Target, human Mucin-6 (MUC6): GHCSLEGGSFVTTFDARPYRFHGTCTYILLQSPQLPEDGALMAVYDKSGVSHSETSLVAVVYLSRQDKIVISQDEVVTNNGEAKWLPYKTRNITVFRQTSTHLQMATSFGLELVVQLRPIFQAYVTVGPQFRGQTRGLCGNFNGDTTDDFTTSMGIAEGTASLFVDSWRAGNCPAALERETDPCS

Starting design, an 85-residue minibinder: SMKRIRVMIIVEGDVEKIFEASDKIWEIKEELGVEVFMWIREEDGKLVVVIYVEGDEEKVKEFVERVREILKELGAKVEVEEEEL

In silico complex, binder last:
């Protein structure tokens, strides 16, 4: 399964459902019982300094009981707040520079993350087949059916991306409905 | 550092009522200078609220105690799982 986070806050789910949103928060991308130690993959979005109505990805966070790996647009990788030299390895996770513009986080539990640092900060999430039907978050539920990929954290299938995305906020931020009335013209 | 800890607070109860307390929780977070994430997770067909907090041990423990009191006054069941970093 493949989920992408591309410029202008474009997302394509594991079931290939594309959508766009305008938000400045930390969101749950992927949570699953297949992630060890209560793992969750999160995305941090902020207003772009180069675009006056757009939001963009500024960091990806892998959070578990033992690790908090942050890959940010300033090209610094941290774990638990400490900057790390690459390649960086824990028991289950290796972060390394794939190319001059791309970092990769490979794991033993079927999650792979590739982060494009330049020219635009983007992320590509790949999960193995054991995740099928067992994911929650902005990347959808990976069940082969695009009609319920907008399932909220309360388990309600929504027809609009904004309500779905709002439900997956993990940080302190205003509701997306308030922001949508300003910049979406 | 031996001074940093991470705590996961698992909250069972009426999710809407728990989120009514979010403003107070975020005020405590700002006062103490700790990192917080808060989201809904499904466990065995049941919804729970997860509150992750990380930072200086003394500040995190104060956050947990103050937030636990707020949540218990709302009738929520609170479990705390601590990890040293």
């Amino acid at each position: 399964g493949h989920c992408s986070l591309e410029g202008g806050s474009f997302v394509t789910t594991f079931d290939a459902r594309p959508y766009r949103f305008h938000g400045t928060c930390t969101y749950i991308l992927l949570q699953s019982p297949q992630l060890p130690e209560d793992g969750a993959l999160m995305a941090v979005y902020d207003k772009s300094g180069v675009s006056h109505s757009e939001t963009s990805l500024v960091a990806v966070v892998y959070l578990s009981r033992q690790d908090k790996i942050v890959i940010s647009q300033d090209e610094v990788v941290t774990n638990n707040g400490e900057a790390k030299w690459l390649p960086y390895k824990t028991r289950n996770i290796t972060v390394f520079r794939q190319t001059s513009t791309h970092l990769q986080m490979a794991t033993s539990f079927g999650l792979e993350l590739v982060v494009q640092l330049r020219p635009i900060f983007q992320a590509y999430v790949t999960v193995g087949p054991q995740f099928r039907g067992q994911t929650r978050g902005l990347c959808g539920n990976f069940n082969g059916d695009t009609t319920d990929d907008f399932t909220t954290s309360m388990g309600i299938a929504e027809g609009t991306a904004s309500l779905f995305v709002d439900s997956w906020r993990a940080g302190n931020c205003p509701a997306a409905l308030e922001r949508e009335t300003d910049p979406c013209s | 550092s031996m001074k940093r800890i991470r705590v996961m607070i698992i909250v069972e109860g009426d999710v809407e009522k728990i989120f009514e307390a979010s403003d107070k929780i975020w005020e405590i977070k700002e006062e103490l200078g700790v990192e917080v994430f808060m989201w809904i997770r499904e466990e065995d067909g049941k919804l729970v609220v997860v509150i992750y907090v990380e930072g200086d041990e003394e500040k995190v423990k104060e956050f947990v105690e103050r937030v636990r009191e707020i949540l218990k006054e709302l009738g929520a069941k609170v479990e705390v799982e601590e990890e040293e970093l």

The site on MUC6 centred on a largely hydrophobic patch of strand residues, including T26, I28, M42 and L63. Around it lay charged side chains (D38, R65, K68, R136) and loops carrying M154 and A170 to N172. The binder laid its second strand across this patch, with its other strands and first helix reaching the rim. All structures and changes in binding described here were computed by a model that predicts and rates interfaces, and none was measured.

Each candidate was compared with its parent, the best design up to that point. The first, W39H, was predicted to bind far more weakly. In the binder's second strand, W39 had rested against target I28, M42 and A170, and with histidine there the binder could no longer be placed reliably. Histidine is smaller and more polar, so it probably covered this hydrophobic surface poorly.

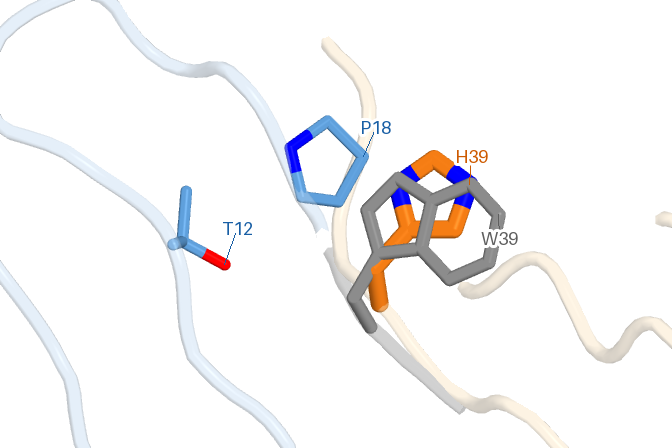
W39H, with the old binder overlaid on the new pose, showing the old side chain in gray, the new one in orange, and target T12 and P18 in blue. Dashes in these pictures mark polar contacts in a single prediction; a bond that most other predictions lack is treated as absent in the text.

With M8S, in the first strand, predicted affinity fell sharply. The methionine had lain against target D38, whereas the serine candidate gave no trustworthy bound arrangement. That contact alone hardly explained so large a drop, although a small polar side chain may have left a gap on the binding face.

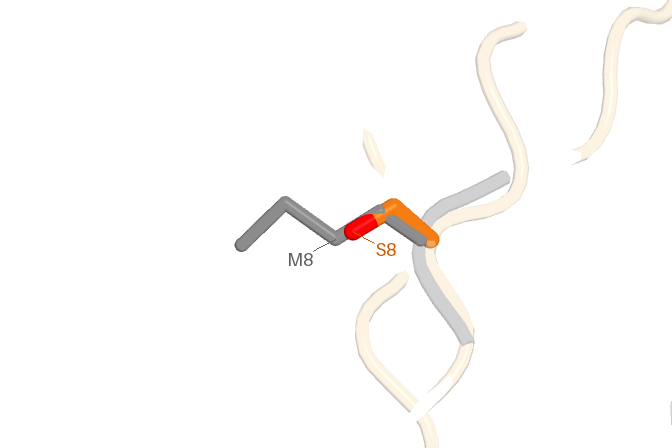
M8S, with the old binder overlaid on the new pose and no target residue near enough to draw.

Y52L, in the third strand, left predicted binding about the same. Leucine touched target L63 just as tyrosine had, while binder F37 traded target T26 and A170 for L63 and K68. An aliphatic side chain apparently served as well as a ring here, and the starting design remained the parent.

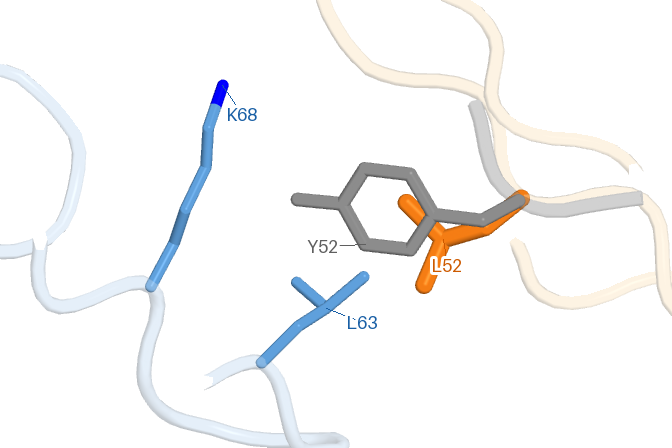
Y52L beside target L63 and K68.

The W39Y candidate was predicted to bind far more tightly. Tyrosine kept the tryptophan's contacts with target I28, M42 and A170, and the differences appeared around it. Binder I40 gained a backbone hydrogen bond to target Q31, which binder R41 stopped touching. Binder F37 exchanged target A170 for L63, and binder D23 formed a hydrogen bond to target N172. One reading is that the narrower ring still covered the patch while letting the strand settle better. This candidate became the parent.

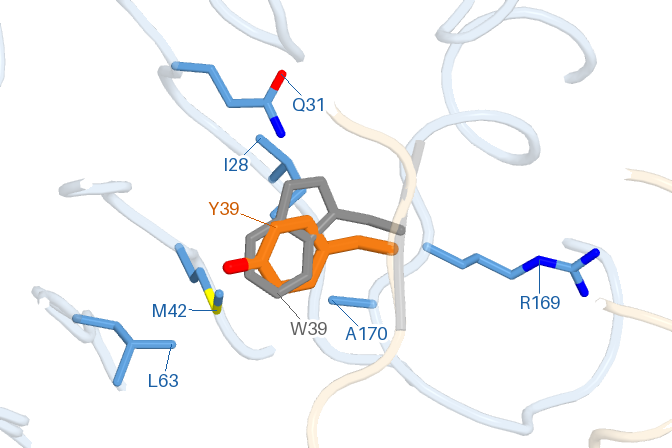
W39Y among target I28, Q31, M42, L63, R169 and A170.

On that background, M8Y made no real difference to predicted affinity. The methionine now only grazed target D38 and R65, whereas tyrosine leaned on R65 and hydrogen-bonded to the backbone of target S64. Elsewhere, binder R4 and R6 came close to the similarly charged target K68, which may have offset those gains. The substitution was not kept.

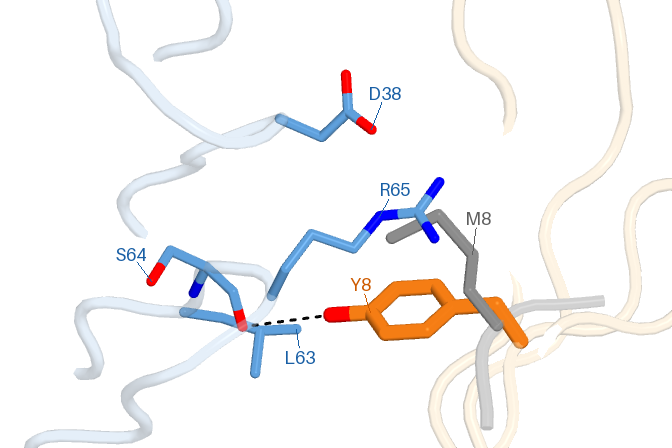
M8Y with target D38, L63, S64 and R65.

Predicted binding also held steady with R6Q, in the first strand. Arginine had hydrogen-bonded to target N80 and the backbone of S64 and R65, and glutamine retained only the bond to R65. The others may have been worth little, as is common where water competes for polar groups, or a new backbone hydrogen bond from binder V36 to target N172 may have compensated. The parent kept its arginine.

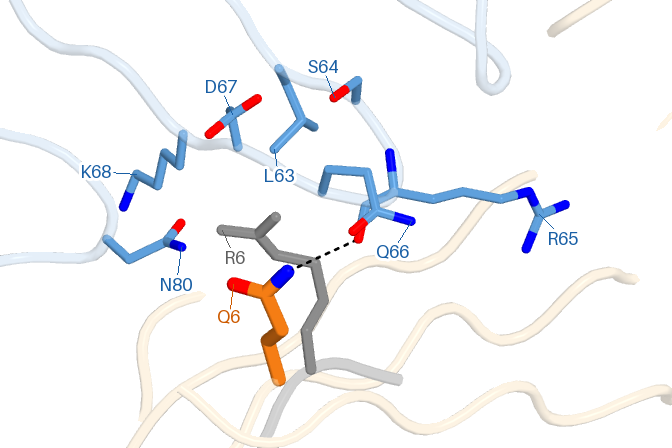
R6Q alongside target residues L63 to K68 and N80.

E83Y, in the fourth strand, raised predicted affinity. Glutamate had lain against target R65, forming a salt bridge with it and a hydrogen bond with target Q66. Tyrosine gave up those polar links and rested against both residues. A flat ring can lie along arginine and glutamine side chains, and it costs less to strip of water than a carboxylate, which may explain the gain. The parent now carried W39Y/E83Y.

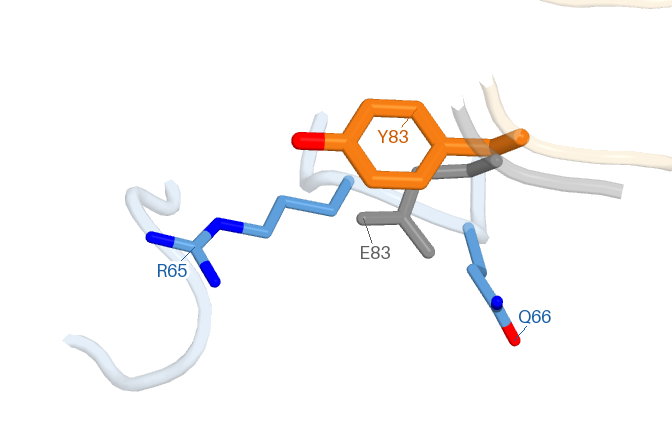
E83Y next to target R65 and Q66.

K29Q, in the first helix, was predicted to bind about as tightly as the parent. Lysine had made no consistent contact with MUC6, and glutamine only brushed target N172. Binder E30 replaced binder D23 as a hydrogen-bond partner for N172, seemingly an even trade, and the parent stayed as it was.

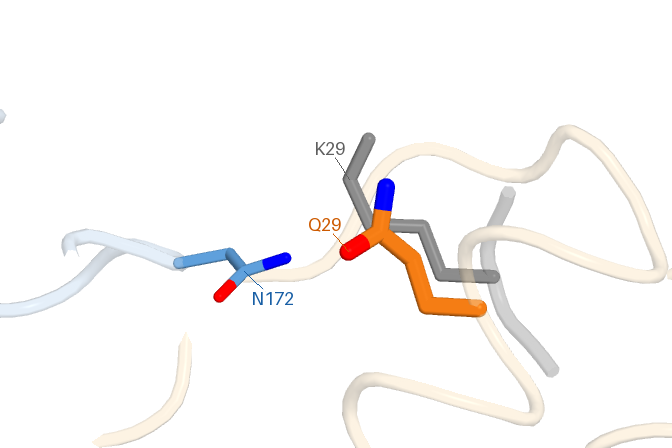
K29Q near target N172.

Shortening the same side chain with K29A left predicted affinity essentially unchanged. Alanine, like lysine, had no lasting contact with the target, suggesting that the lysine's length and positive charge mattered little. This substitution was not carried forward either.

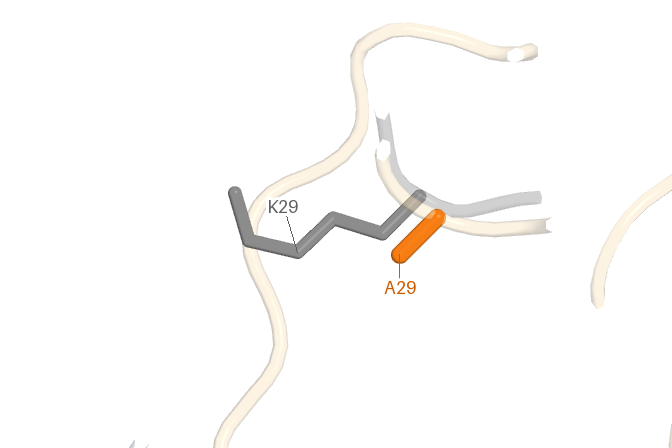
K29A, with no target residue close enough to be shown.

For D23H, also in the first helix, the prediction was weaker binding, so aspartate stayed. Both side chains hydrogen-bonded to target N172, and the contacts therefore did not explain the loss. The missing negative charge or the bulk of the ring could have contributed.

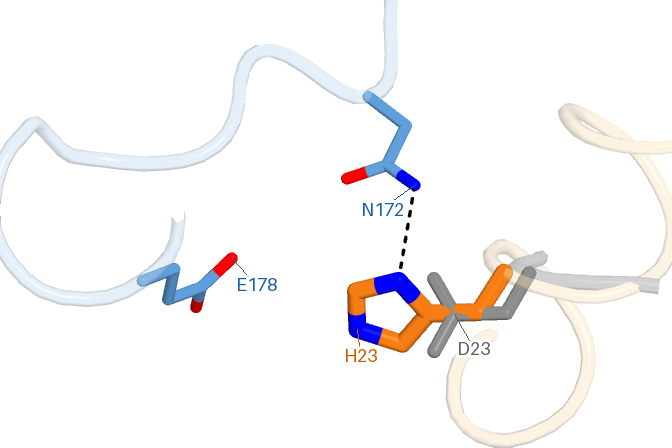
D23H with target N172 and E178.

Predicted affinity rose slightly with K29E. Where lysine had made no stable contact, glutamate just reached target N172. Binder Y52 gained a hydrogen bond to the backbone of target D38, and binder D23 lost its bond to N172. However, all of this had also happened with K29Q, to no net effect. Since neither glutamine nor alanine had helped, the added negative charge was a plausible but unproven cause. The parent became K29E/W39Y/E83Y.

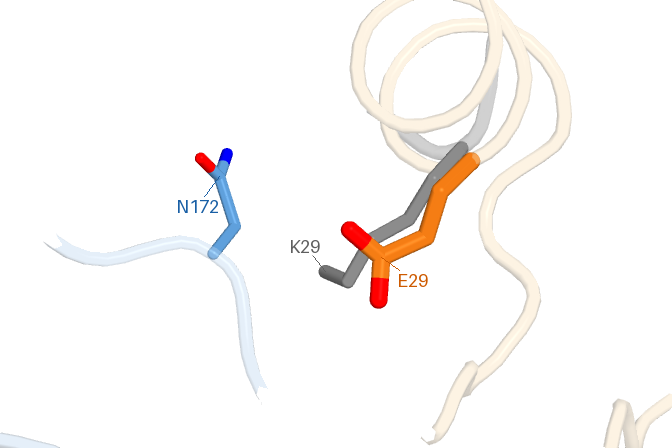
K29E near target N172.

F37I, in the second strand, came out level with this parent in predicted binding. Phenylalanine had touched target T26, M42, L63 and K68. Isoleucine held on to M42 and L63 and added target A170, which binder Y39 no longer reached. Covering the hydrophobic middle of the patch seemed to matter more than having a ring at this position. The parent retained F37.

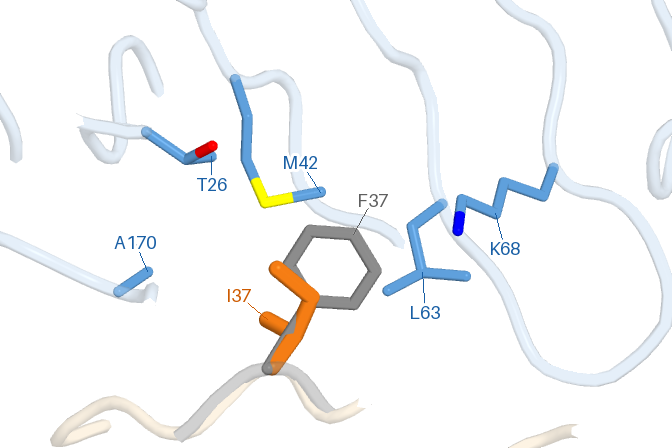
F37I among target T26, M42, L63, K68 and A170.

Further along that strand, R41H lowered predicted affinity and was not kept. Arginine had stretched along target Q31 and D38 and formed a salt bridge with D38. Histidine made only glancing contact with those residues and with target R136. Being shorter and mostly uncharged at neutral pH, it probably supplied neither the reach nor the charge that suited the aspartate.

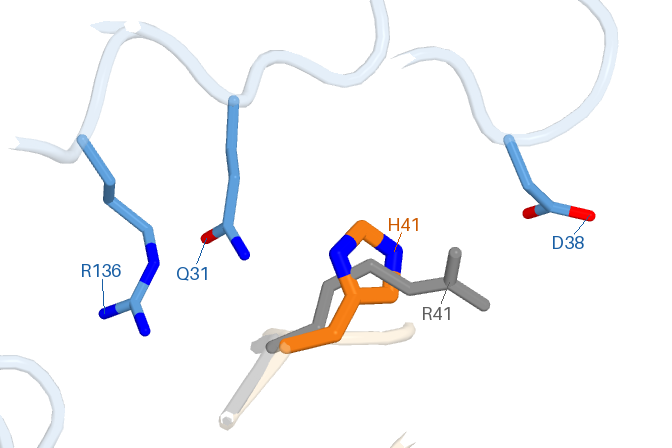
R41H with target Q31, D38 and R136.

M8I produced no appreciable shift in predicted affinity, and methionine stayed. Isoleucine lay against target R65, whereas methionine had contacted target D38. Taken with the serine and tyrosine candidates, this suggested that binder position 8 needed some nonpolar bulk but accepted several shapes.

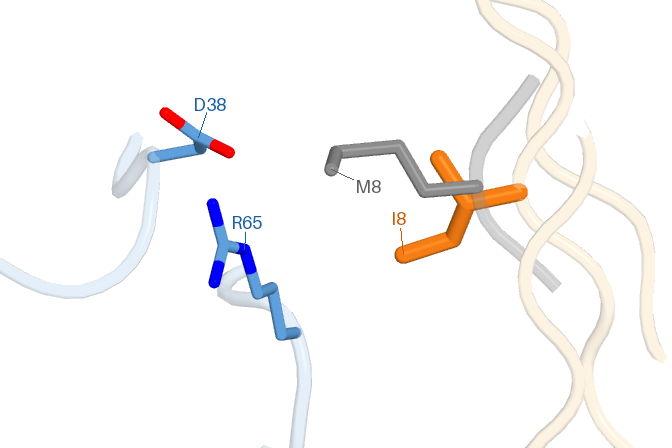
M8I beside target D38 and R65.

The best design overall was K29E/W39Y/E83Y, which had a confidently modelled interface and was predicted to bind far more tightly than the starting design.

Its sequence: SMKRIRVMIIVEGDVEKIFEASDKIWEIEEELGVEVFMYIREEDGKLVVVIYVEGDEEKVKEFVERVREILKELGAKVEVEEYEL

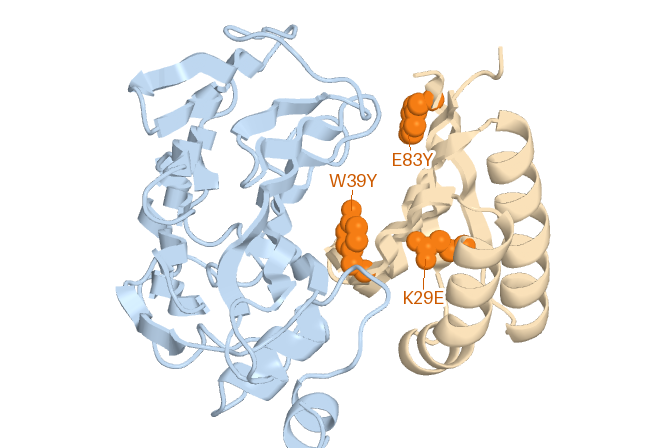
The whole final complex, with MUC6 in pale blue, the binder in pale orange, and the K29E/W39Y/E83Y side chains as orange spheres.

The predictions favored a binder whose second strand carried the interface, held by backbone hydrogen bonds from binder M38 to target A170 and from binder I40 to target Q31. Over the hydrophobic patch, tyrosine was the best residue tried at binder position 39, while position 37 accepted phenylalanine or isoleucine and position 52 accepted tyrosine or leucine. Binder V15, I40 and L47 gathered around target M154, and binder E35 and E42 paired with target K68 and R136 respectively, although none of these was varied.

At the rim, the predictions preferred arginine at binder position 41 to meet target D38, tyrosine at 83 to lie against target R65 and Q66, and a sizeable, mostly nonpolar side chain at 8. On the binder's helix, they favored aspartate over histidine at 23 and leaned slightly toward glutamate at 29. The choices to avoid were histidine at 39 and serine at 8 above all, followed by histidine at 23 or 41.